Mutations in a minibinder for a hemerythrin-like domain

Target, a hemerythrin-like domain-containing protein from Rhodospirillales: MSIAWDEALAVGDPSIDADHRRMIVLIAELEAAAGGEIDCAAIGRTLRDLAALCREHFAREEALQQAVGFPETEAHRTAHDMLLKRLDSVLAHYSEGGDEVRTGIVRTLGDSLATWLVSHIVNNDMEFKPYVATAG
Starting binder, a 93-residue minibinder: ETPAQQALRIIRRLRRRYAGQPGGAERFIEDLARAVRANGFTLSEIAAALFAVEDNDDEFDRRALEWLRANAEDDETLRQIEYIFRILFGPPQ

The site lies on helices of the target and runs from about Thr78 to Ser119. It mixes greasy residues (Leu83, Val90, Ile105, Leu109, Leu113, Trp116) with charged ones (Lys85, Arg86, Asp111). In the starting model, the binder's helix 1 rests near the target's Thr115, helix 3 places Phe51 among Arg86, Leu109, Ser112 and Leu113, and helix 5 runs along Val90, Gly104 and Thr108. The structures are computed, and each change in binding is a prediction, not a measurement. Each trial mutates the running best, which is replaced only when a variant ranks better.

1. What happens when Phe51 to Lys, in helix 3, is combined with Leu88 to Arg, in helix 5?
Result: The pair ranks far worse, and the starting design remains the running best. Phe51 packs against the target's Arg86, Leu109, Ser112 and Leu113, and Leu88 also packs on Arg86. The variant has no reliable modelled pose, so its new contacts cannot be read. A likely reason is that both mutations bring positive charge towards the positively charged Arg86.

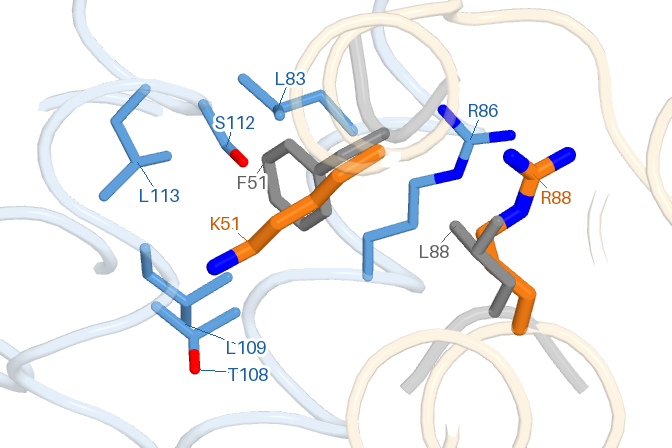
Close-up of Phe51 to Lys and Leu88 to Arg, laid onto the earlier design's pose, with the old side chains gray, the new ones orange and target residues including Arg86, Leu109 and Leu113 blue. Each close-up shows one of several predicted models, with close polar atoms joined by dashes; the description keeps to bonds found in a majority of the models.

2. The same two positions can take uncharged residues: how do Phe51 to Asn and Leu88 to Ile fare together?
Result: This pair is predicted to be strongly deleterious, and the running best stays. Again the model offers no trustworthy pose to compare with the old packing on Arg86, Leu109, Ser112 and Leu113. Asn is smaller and more polar than Phe, which probably suits the target's leucines poorly, though the trial does not separate the two mutations.

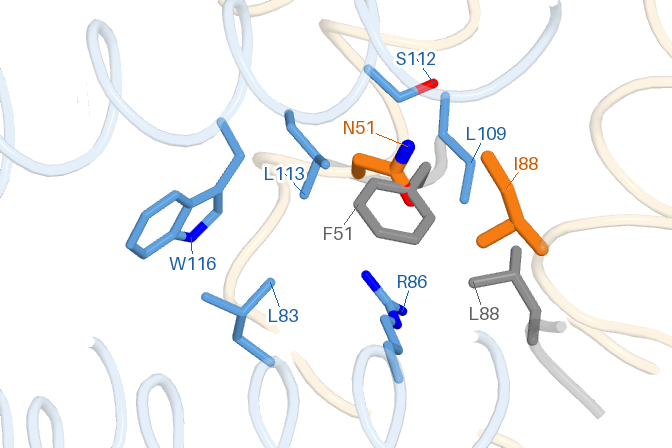
Close-up of Phe51 to Asn and Leu88 to Ile, laid onto the earlier design's pose, with target residues including Arg86, Leu109 and Trp116.

3. In the loop after helix 3, what do Glu54 to Asp and Asp57 to Asn do?
Result: The double mutant ranks better and becomes the running best. The contacts do not explain why. Glu54 packs on the target's Ala79, Trp116 and His120 and hydrogen-bonds to Trp116, His120 and Asn124; the shorter Asp54 keeps only Ala79. Position 57 has no steady target contact before or after. Elsewhere, the binder's Tyr83 gains packing on Thr108.

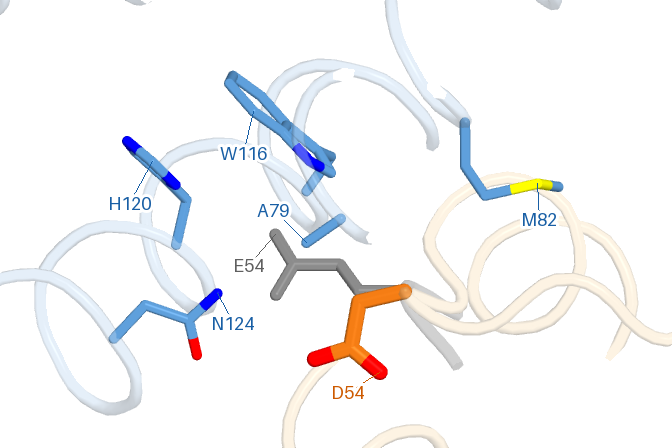
Close-up of Glu54 to Asp, with the target's Ala79, Met82, Trp116, His120 and Asn124.

4. Is the new running best improved by Glu73 to Arg, in a loop, with Tyr83 to Phe, in helix 5?
Result: No, the pair comes out behind in the prediction and is not carried forward. Residue 73 has no steady target contact in either form. Tyr83 packs on the target's Val101, Gly104 and Thr108, while Phe83 keeps only Gly104. The binder's Arg86 also loses its backbone hydrogen bond to the target's His93, which may contribute to the drop.

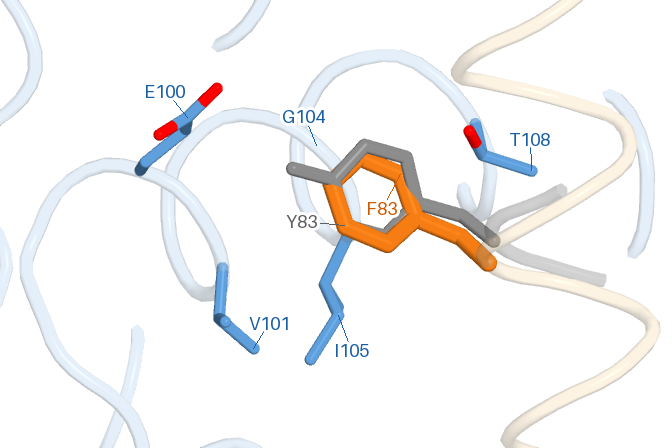
Close-up of Tyr83 to Phe, with target residues including Val101, Gly104, Ile105 and Thr108.

5. Does Tyr83 to Phe behave differently beside Val53 to Leu, in the loop after helix 3?
Result: This combination also ranks worse, so the running best is unchanged. Leu53 keeps the backbone hydrogen bond to the target's Arg86 that Val53 makes. Phe83 now packs on Val90, Ile105 and Thr108 instead of Val101, Gly104 and Thr108. However, the binder's Asp61 loses its salt bridge with the target's Arg86, and the backbone bond from the binder's Arg86 to His93 disappears again, a plausible part of the cost.

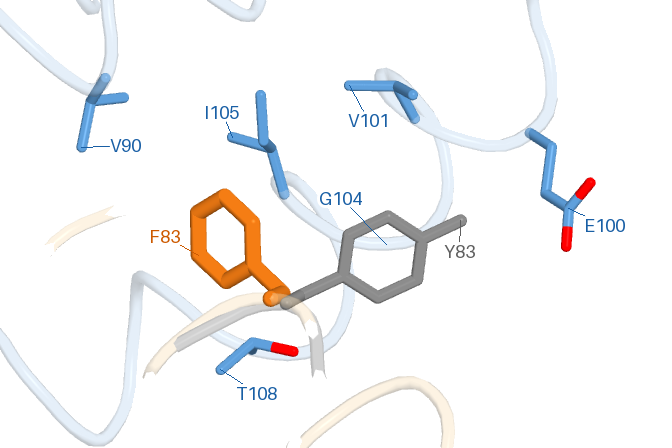
Close-up of Tyr83 to Phe, with target residues including Val90, Gly104, Ile105 and Thr108.

6. What if Val53 to Leu is paired with Asp61 to Asn, in helix 4?
Result: The pair is predicted to destabilize the complex, and the running best stays. Leu53 again keeps its backbone bond to the target's Arg86. Asp61 forms a salt bridge with that same arginine, whereas Asn61 has only a fleeting contact with it. Asn carries no charge, so losing the salt bridge is the likeliest reason.

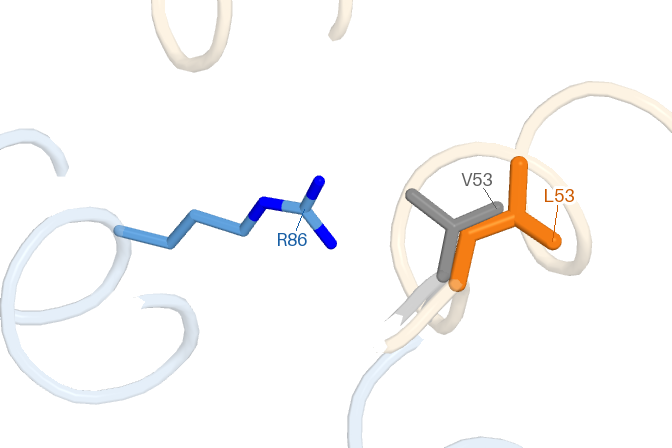
Close-up of Val53 to Leu, with the target's Arg86.

7. How do Ala48 to Asn, in helix 3, and Asp58 to Asn, in helix 4, perform together?
Result: They rank worse and are dropped. Ala48 packs on the target's Asp111 and Ser112; Asn48 does the same and adds a hydrogen bond to Ser112. Residue 58 has no steady contact in either form. Meanwhile, helix 1 loses the packing of Gln5 and Leu8 on Thr115. Asn is bulkier than Ala, and may crowd this spot despite its extra bond.

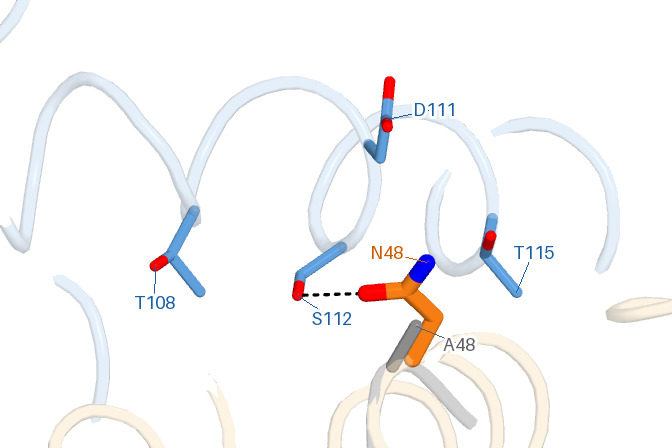
Close-up of Ala48 to Asn, with the target's Thr108, Asp111, Ser112 and Thr115.

8. Take Val53 to Leu and Tyr83 to Phe from trial 5 and add Glu82 to Ala, in helix 5: what changes?
Result: The triple mutant ranks better and becomes the running best. Since trial 5 tests the other two mutations on the same parent, the difference can be assigned to Glu82 to Ala in this setting. Yet neither Glu82 nor Ala82 steadily touches the target, so the contacts give no direct reason. Phe83 packs on Gly104 and Ile105, and Leu53 lies only loosely near Met82. The side chain of Ser44 gains a hydrogen bond to the backbone of Thr108, plus packing on Asp111 and Ser112, while Ala4 and Gln5 lose their packing on Thr115.

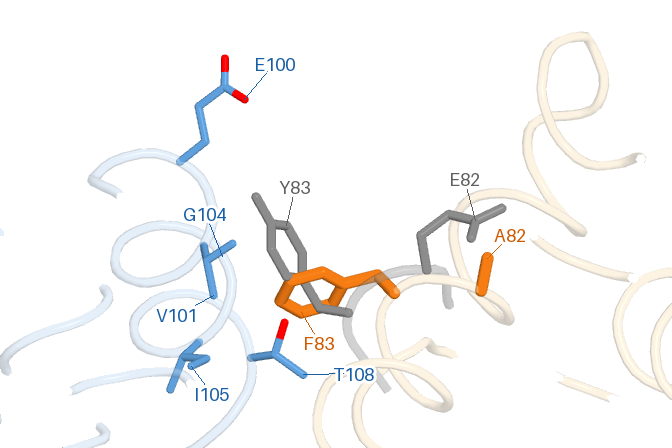
Close-up of Tyr83 to Phe and Glu82 to Ala, with target residues including Val101, Gly104, Ile105 and Thr108.

9. Can larger greasy residues serve at both ends of the binder, with Ala4 to Val in helix 1 and Leu88 to Phe in helix 5?
Result: The pair ranks far worse, leaving the running best in place. Val4 does gain packing on Thr115. Phe88 still packs on the target's Arg86 but loses the backbone hydrogen bond that Leu88 makes to Ser89. The whole pose moves, and Ser44 gives up its contacts with Thr108, Asp111 and Ser112. Phe may simply be too bulky for the space Leu88 fills.

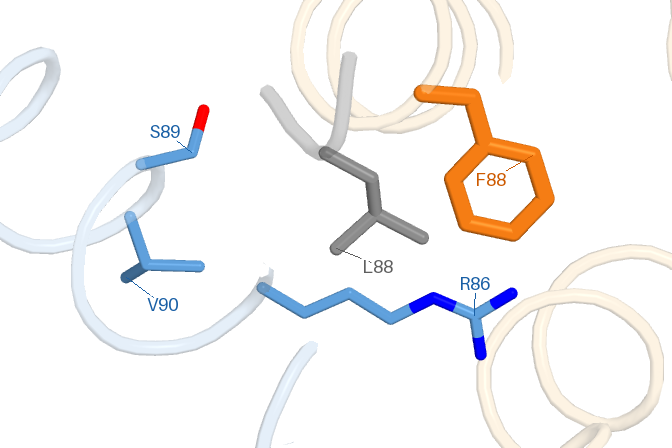
Close-up of Leu88 to Phe, with the target's Arg86, Ser89 and Val90.

10. What follows from Ser44 to Arg in helix 3, Asn56 to Asp in the loop and Ile87 to Pro in helix 5?
Result: The trio is predicted to be severely damaging and is not kept. Ile87 makes backbone hydrogen bonds to Ser89 and Val90 and packs on Val90, His93 and Ile105; Pro87 has only a passing contact with Ser89. Arg44 loses the contacts of Ser44, and Asp56 loses the packing on Met82 and hydrogen bond to Lys85 that Asn56 has. The pose shifts too. Proline disrupts helices and limits backbone hydrogen bonding, a probable share of the damage.

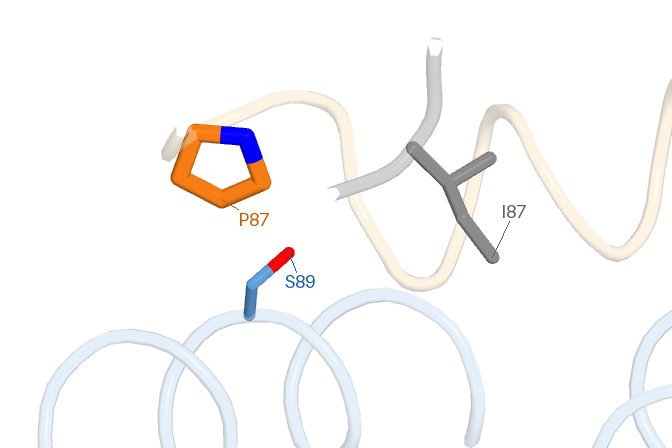
Close-up of Ile87 to Pro, with the old binder laid onto the new pose and the target's Ser89.

11. Do Phe51 to Tyr and Ala52 to Ile, in helix 3, work alongside Ile87 to Ala?
Result: Together they rank far worse, and the running best holds. Phe51 packs on Leu83, Arg86, Leu109, Leu113 and Trp116; Tyr51 retains Arg86 and Leu109 but swaps the others for Val90 and Ser112. Ile52 gains packing on Trp116 and Ser119. Ala87 keeps a backbone bond to Ser89 and adds one to His93, but loses the backbone pairing with Val90 and all of Ile87's packing. Ala is probably too small to replace Ile there.

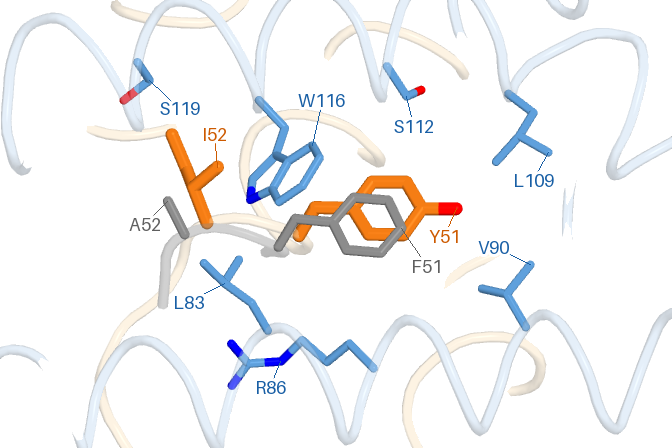
Close-up of Phe51 to Tyr and Ala52 to Ile, with target residues including Leu83, Arg86, Leu109 and Trp116.

12. How does the design respond to Asp58 to Thr in helix 4 with Phe83 to Leu and Phe89 to Leu in helix 5?
Result: It comes out far behind in the prediction, so nothing is carried forward. Leu83 packs on Gly104 and Ile105 just as Phe83 does. Asp58, which in this running best forms a salt bridge with the target's Lys85, becomes a Thr with no steady contact, and Leu89 loses the packing of Phe89 on Arg86. Uncharged Thr cannot replace the salt bridge, which may be part of the cost.

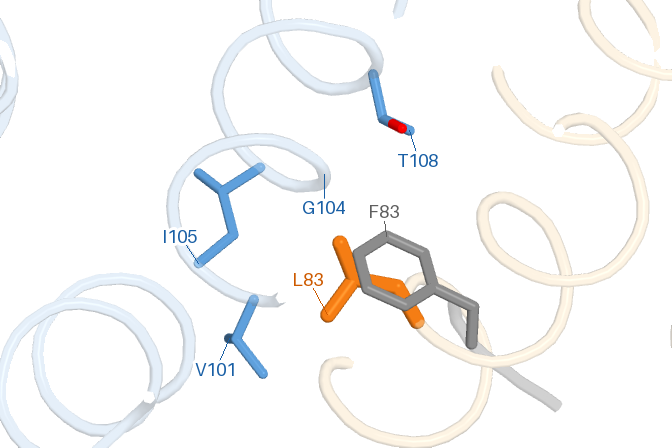
Close-up of Phe83 to Leu, with the target's Val101, Gly104, Ile105 and Thr108.

13. At the end of helix 5 and just beyond, what do Arg86 to Ala, Phe89 to Met and Gly90 to Pro do?
Result: The three are predicted to destabilize the complex strongly, and the running best stays. The binder's Arg86 and Gly90 each make a backbone hydrogen bond to the target's His93; Ala86 only grazes His93 and Ser89, and Pro90 has no steady contact. Met89 loses Phe89's packing on the target's Arg86, and the pose shifts. Pro restricts the backbone far more than Gly, which may hinder this segment.

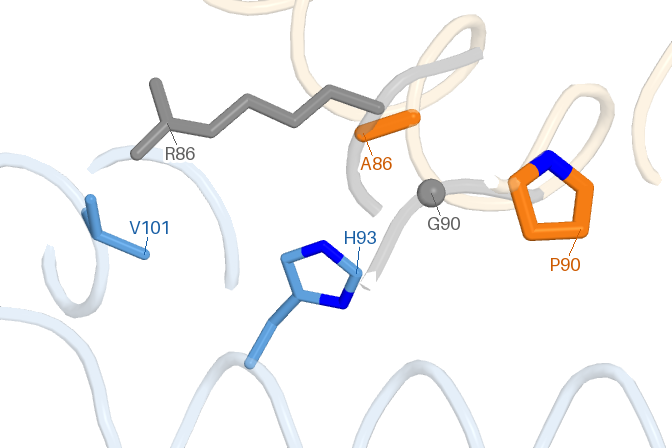
Close-up of Arg86 to Ala and Gly90 to Pro, with the target's His93 and Val101.

14. Are tyrosines useful at two positions, Asn56 to Tyr in the loop and Phe89 to Tyr in helix 5?
Result: The pair ranks far worse and is set aside. Tyr56 packs on Met82 and both packs on and hydrogen-bonds to the target's Arg86, but the bond from Asn56 to Lys85 is gone. Tyr89 has no steady contact where Phe89 packs on Arg86. The binder moves, and Ser44 loses its contacts. Tyr is much larger than Asn, so crowding at 56 may play a part.

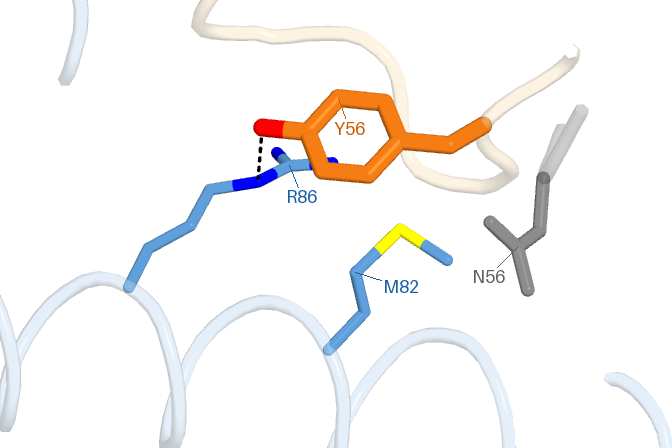
Close-up of Asn56 to Tyr, with the old binder laid onto the new pose and the target's Met82 and Arg86.

15. What is the effect of Phe51 to Ile, Asp55 to Tyr in the loop, and Ile87 to Tyr?
Result: The triple mutant is predicted to be highly deleterious, and the running best is unchanged. No dependable pose emerges, so only the old contacts can be discussed: the broad packing of Phe51, the backbone bonds and packing of Ile87, and a slight contact from Asp55 to Met82 and Arg86. Tyr is considerably larger than Ile, and may not fit at 87.

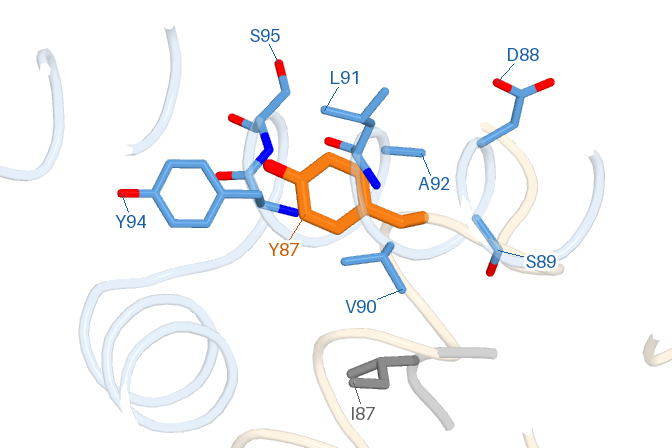
Close-up of Ile87 to Tyr, laid onto the earlier design's pose, with target residues including Ser89, Val90 and Ala92.

16. How are polar or charged residues received at Ala48 to Asp, Leu88 to Thr and Phe89 to Glu?
Result: They rank far worse as a set, and none is retained. Ala48 packs on Ser112 and Thr115. Asp48 packs on Asp111 and Ser112 and hydrogen-bonds to Ser112, but its negative charge sits close to that of Asp111, a likely penalty. Thr88 and Glu89 have no steady contact, losing the packing of Leu88 and Phe89 on Arg86 and the backbone bond from 88 to Ser89. The pose shifts as well.

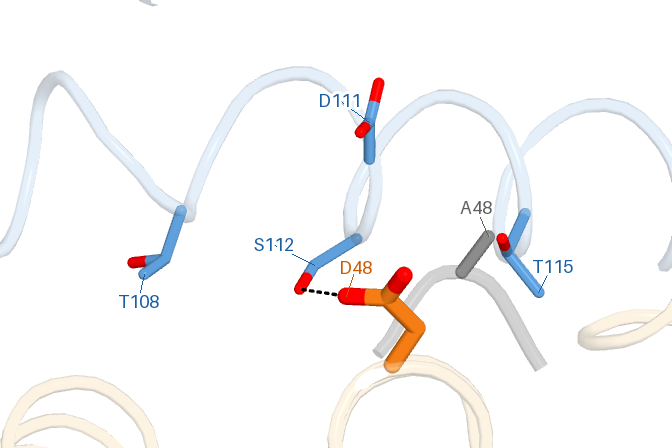
Close-up of Ala48 to Asp, with the old binder laid onto the new pose and the target's Thr108, Asp111, Ser112 and Thr115.

17. Would greasy replacements be gentler: Ala48 to Leu with Ile87 to Val?
Result: Even this pair ranks far worse, and the running best remains. Leu48 packs on Asp111 and Ser112 but not Thr115. Val87 packs on Arg86 and Val90, without Ile87's backbone bonds to Ser89 and Val90 or its packing on His93 and Ile105. The pose shifts and Ser44 loses its contacts. Leu is bulkier than Ala, so crowding at 48 is a reasonable suspicion.

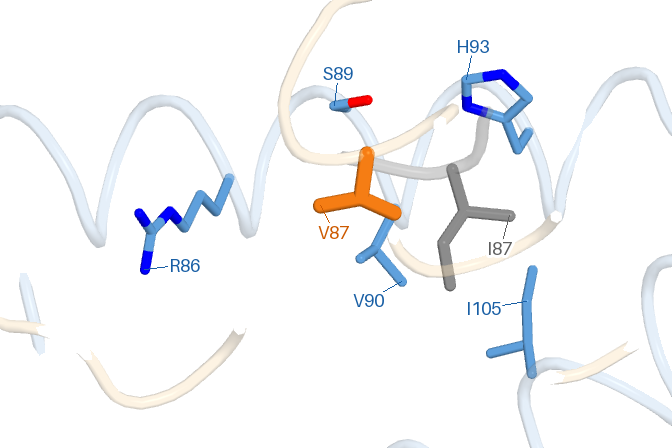
Close-up of Ile87 to Val, with the target's Arg86, Ser89, Val90, His93 and Ile105.

18. What happens when Phe89 to Tyr is tried with Pro91 to Asn, in the final loop?
Result: The pair is predicted to be very damaging, and the running best is kept. Tyr89 again has no steady contact in place of Phe89's packing on the target's Arg86. The backbone hydrogen bond from Pro91 to His93 fades to a brief contact with Asn91. Asn is more flexible than Pro, which may loosen this stretch.

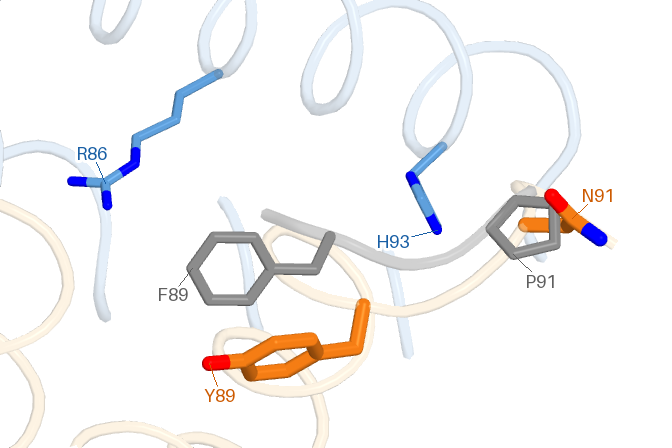
Close-up of Phe89 to Tyr and Pro91 to Asn, with the target's Arg86 and His93.

19. Finally, what do Asp54 to Glu and Asp61 to Asn do in the current running best?
Result: They rank better together and become the running best. Glu54 packs on Ala79, as Asp54 does, and residue 61 has no steady target contact in either form. Phe51 gains packing on Leu87. These small changes do not fully explain the gain, but in trial 6 Asp61 has a salt bridge to lose, and here it has none.

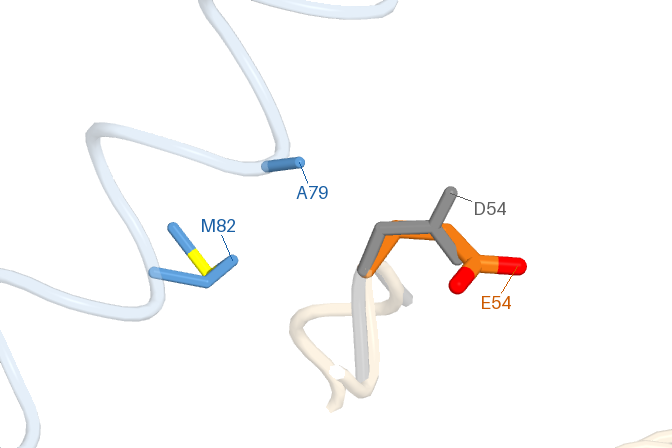
Close-up of Asp54 to Glu, with the target's Ala79 and Met82.

The last running best is the overall best, and it ranks far better than the start. It differs by Val53 to Leu, Asp57 to Asn, Asp61 to Asn, Glu82 to Ala and Tyr83 to Phe; position 54 is Glu once more.

Final binder: ETPAQQALRIIRRLRRRYAGQPGGAERFIEDLARAVRANGFTLSEIAAALFALEDNNDEFNRRALEWLRANAEDDETLRQIAFIFRILFGPPQ

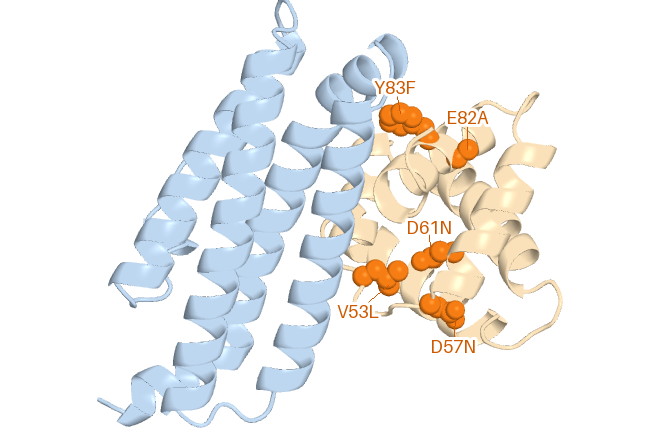
The whole final complex, with the target pale blue, the binder pale orange and the side chains that differ from the start shown as orange spheres.

What this target wants from a binder

The predictions favor a large, greasy aromatic at 51, set among the target's Leu83, Arg86, Leu87, Leu109, Leu113 and Trp116. Lys, Asn, Tyr and Ile there all appear in far worse variants. In helix 5, they favor Ile at 87, Leu at 88 and Phe at 89, where every replacement tried also sits in a far worse variant. Because these mutations always come with others, the share due to each is uncertain.

Position 48 seems to want a small residue: Asn, Asp and Leu all accompany losses. Ser44 and Asn56 suit their polar surroundings, and Asp58 can pair with Lys85. Phe at 83 depends on its setting, succeeding only alongside Ala82. Likewise, Asn61 looks acceptable once Asp61 no longer pairs with Arg86.

The predictions advise against positive charge facing Arg86, negative charge near Asp111, extra bulk at 48, and proline at 87 or 90, where backbone hydrogen bonds help hold the chain. They also show that a new contact is no guarantee of a better rank, and that residues without steady target contact, such as 82, can still matter.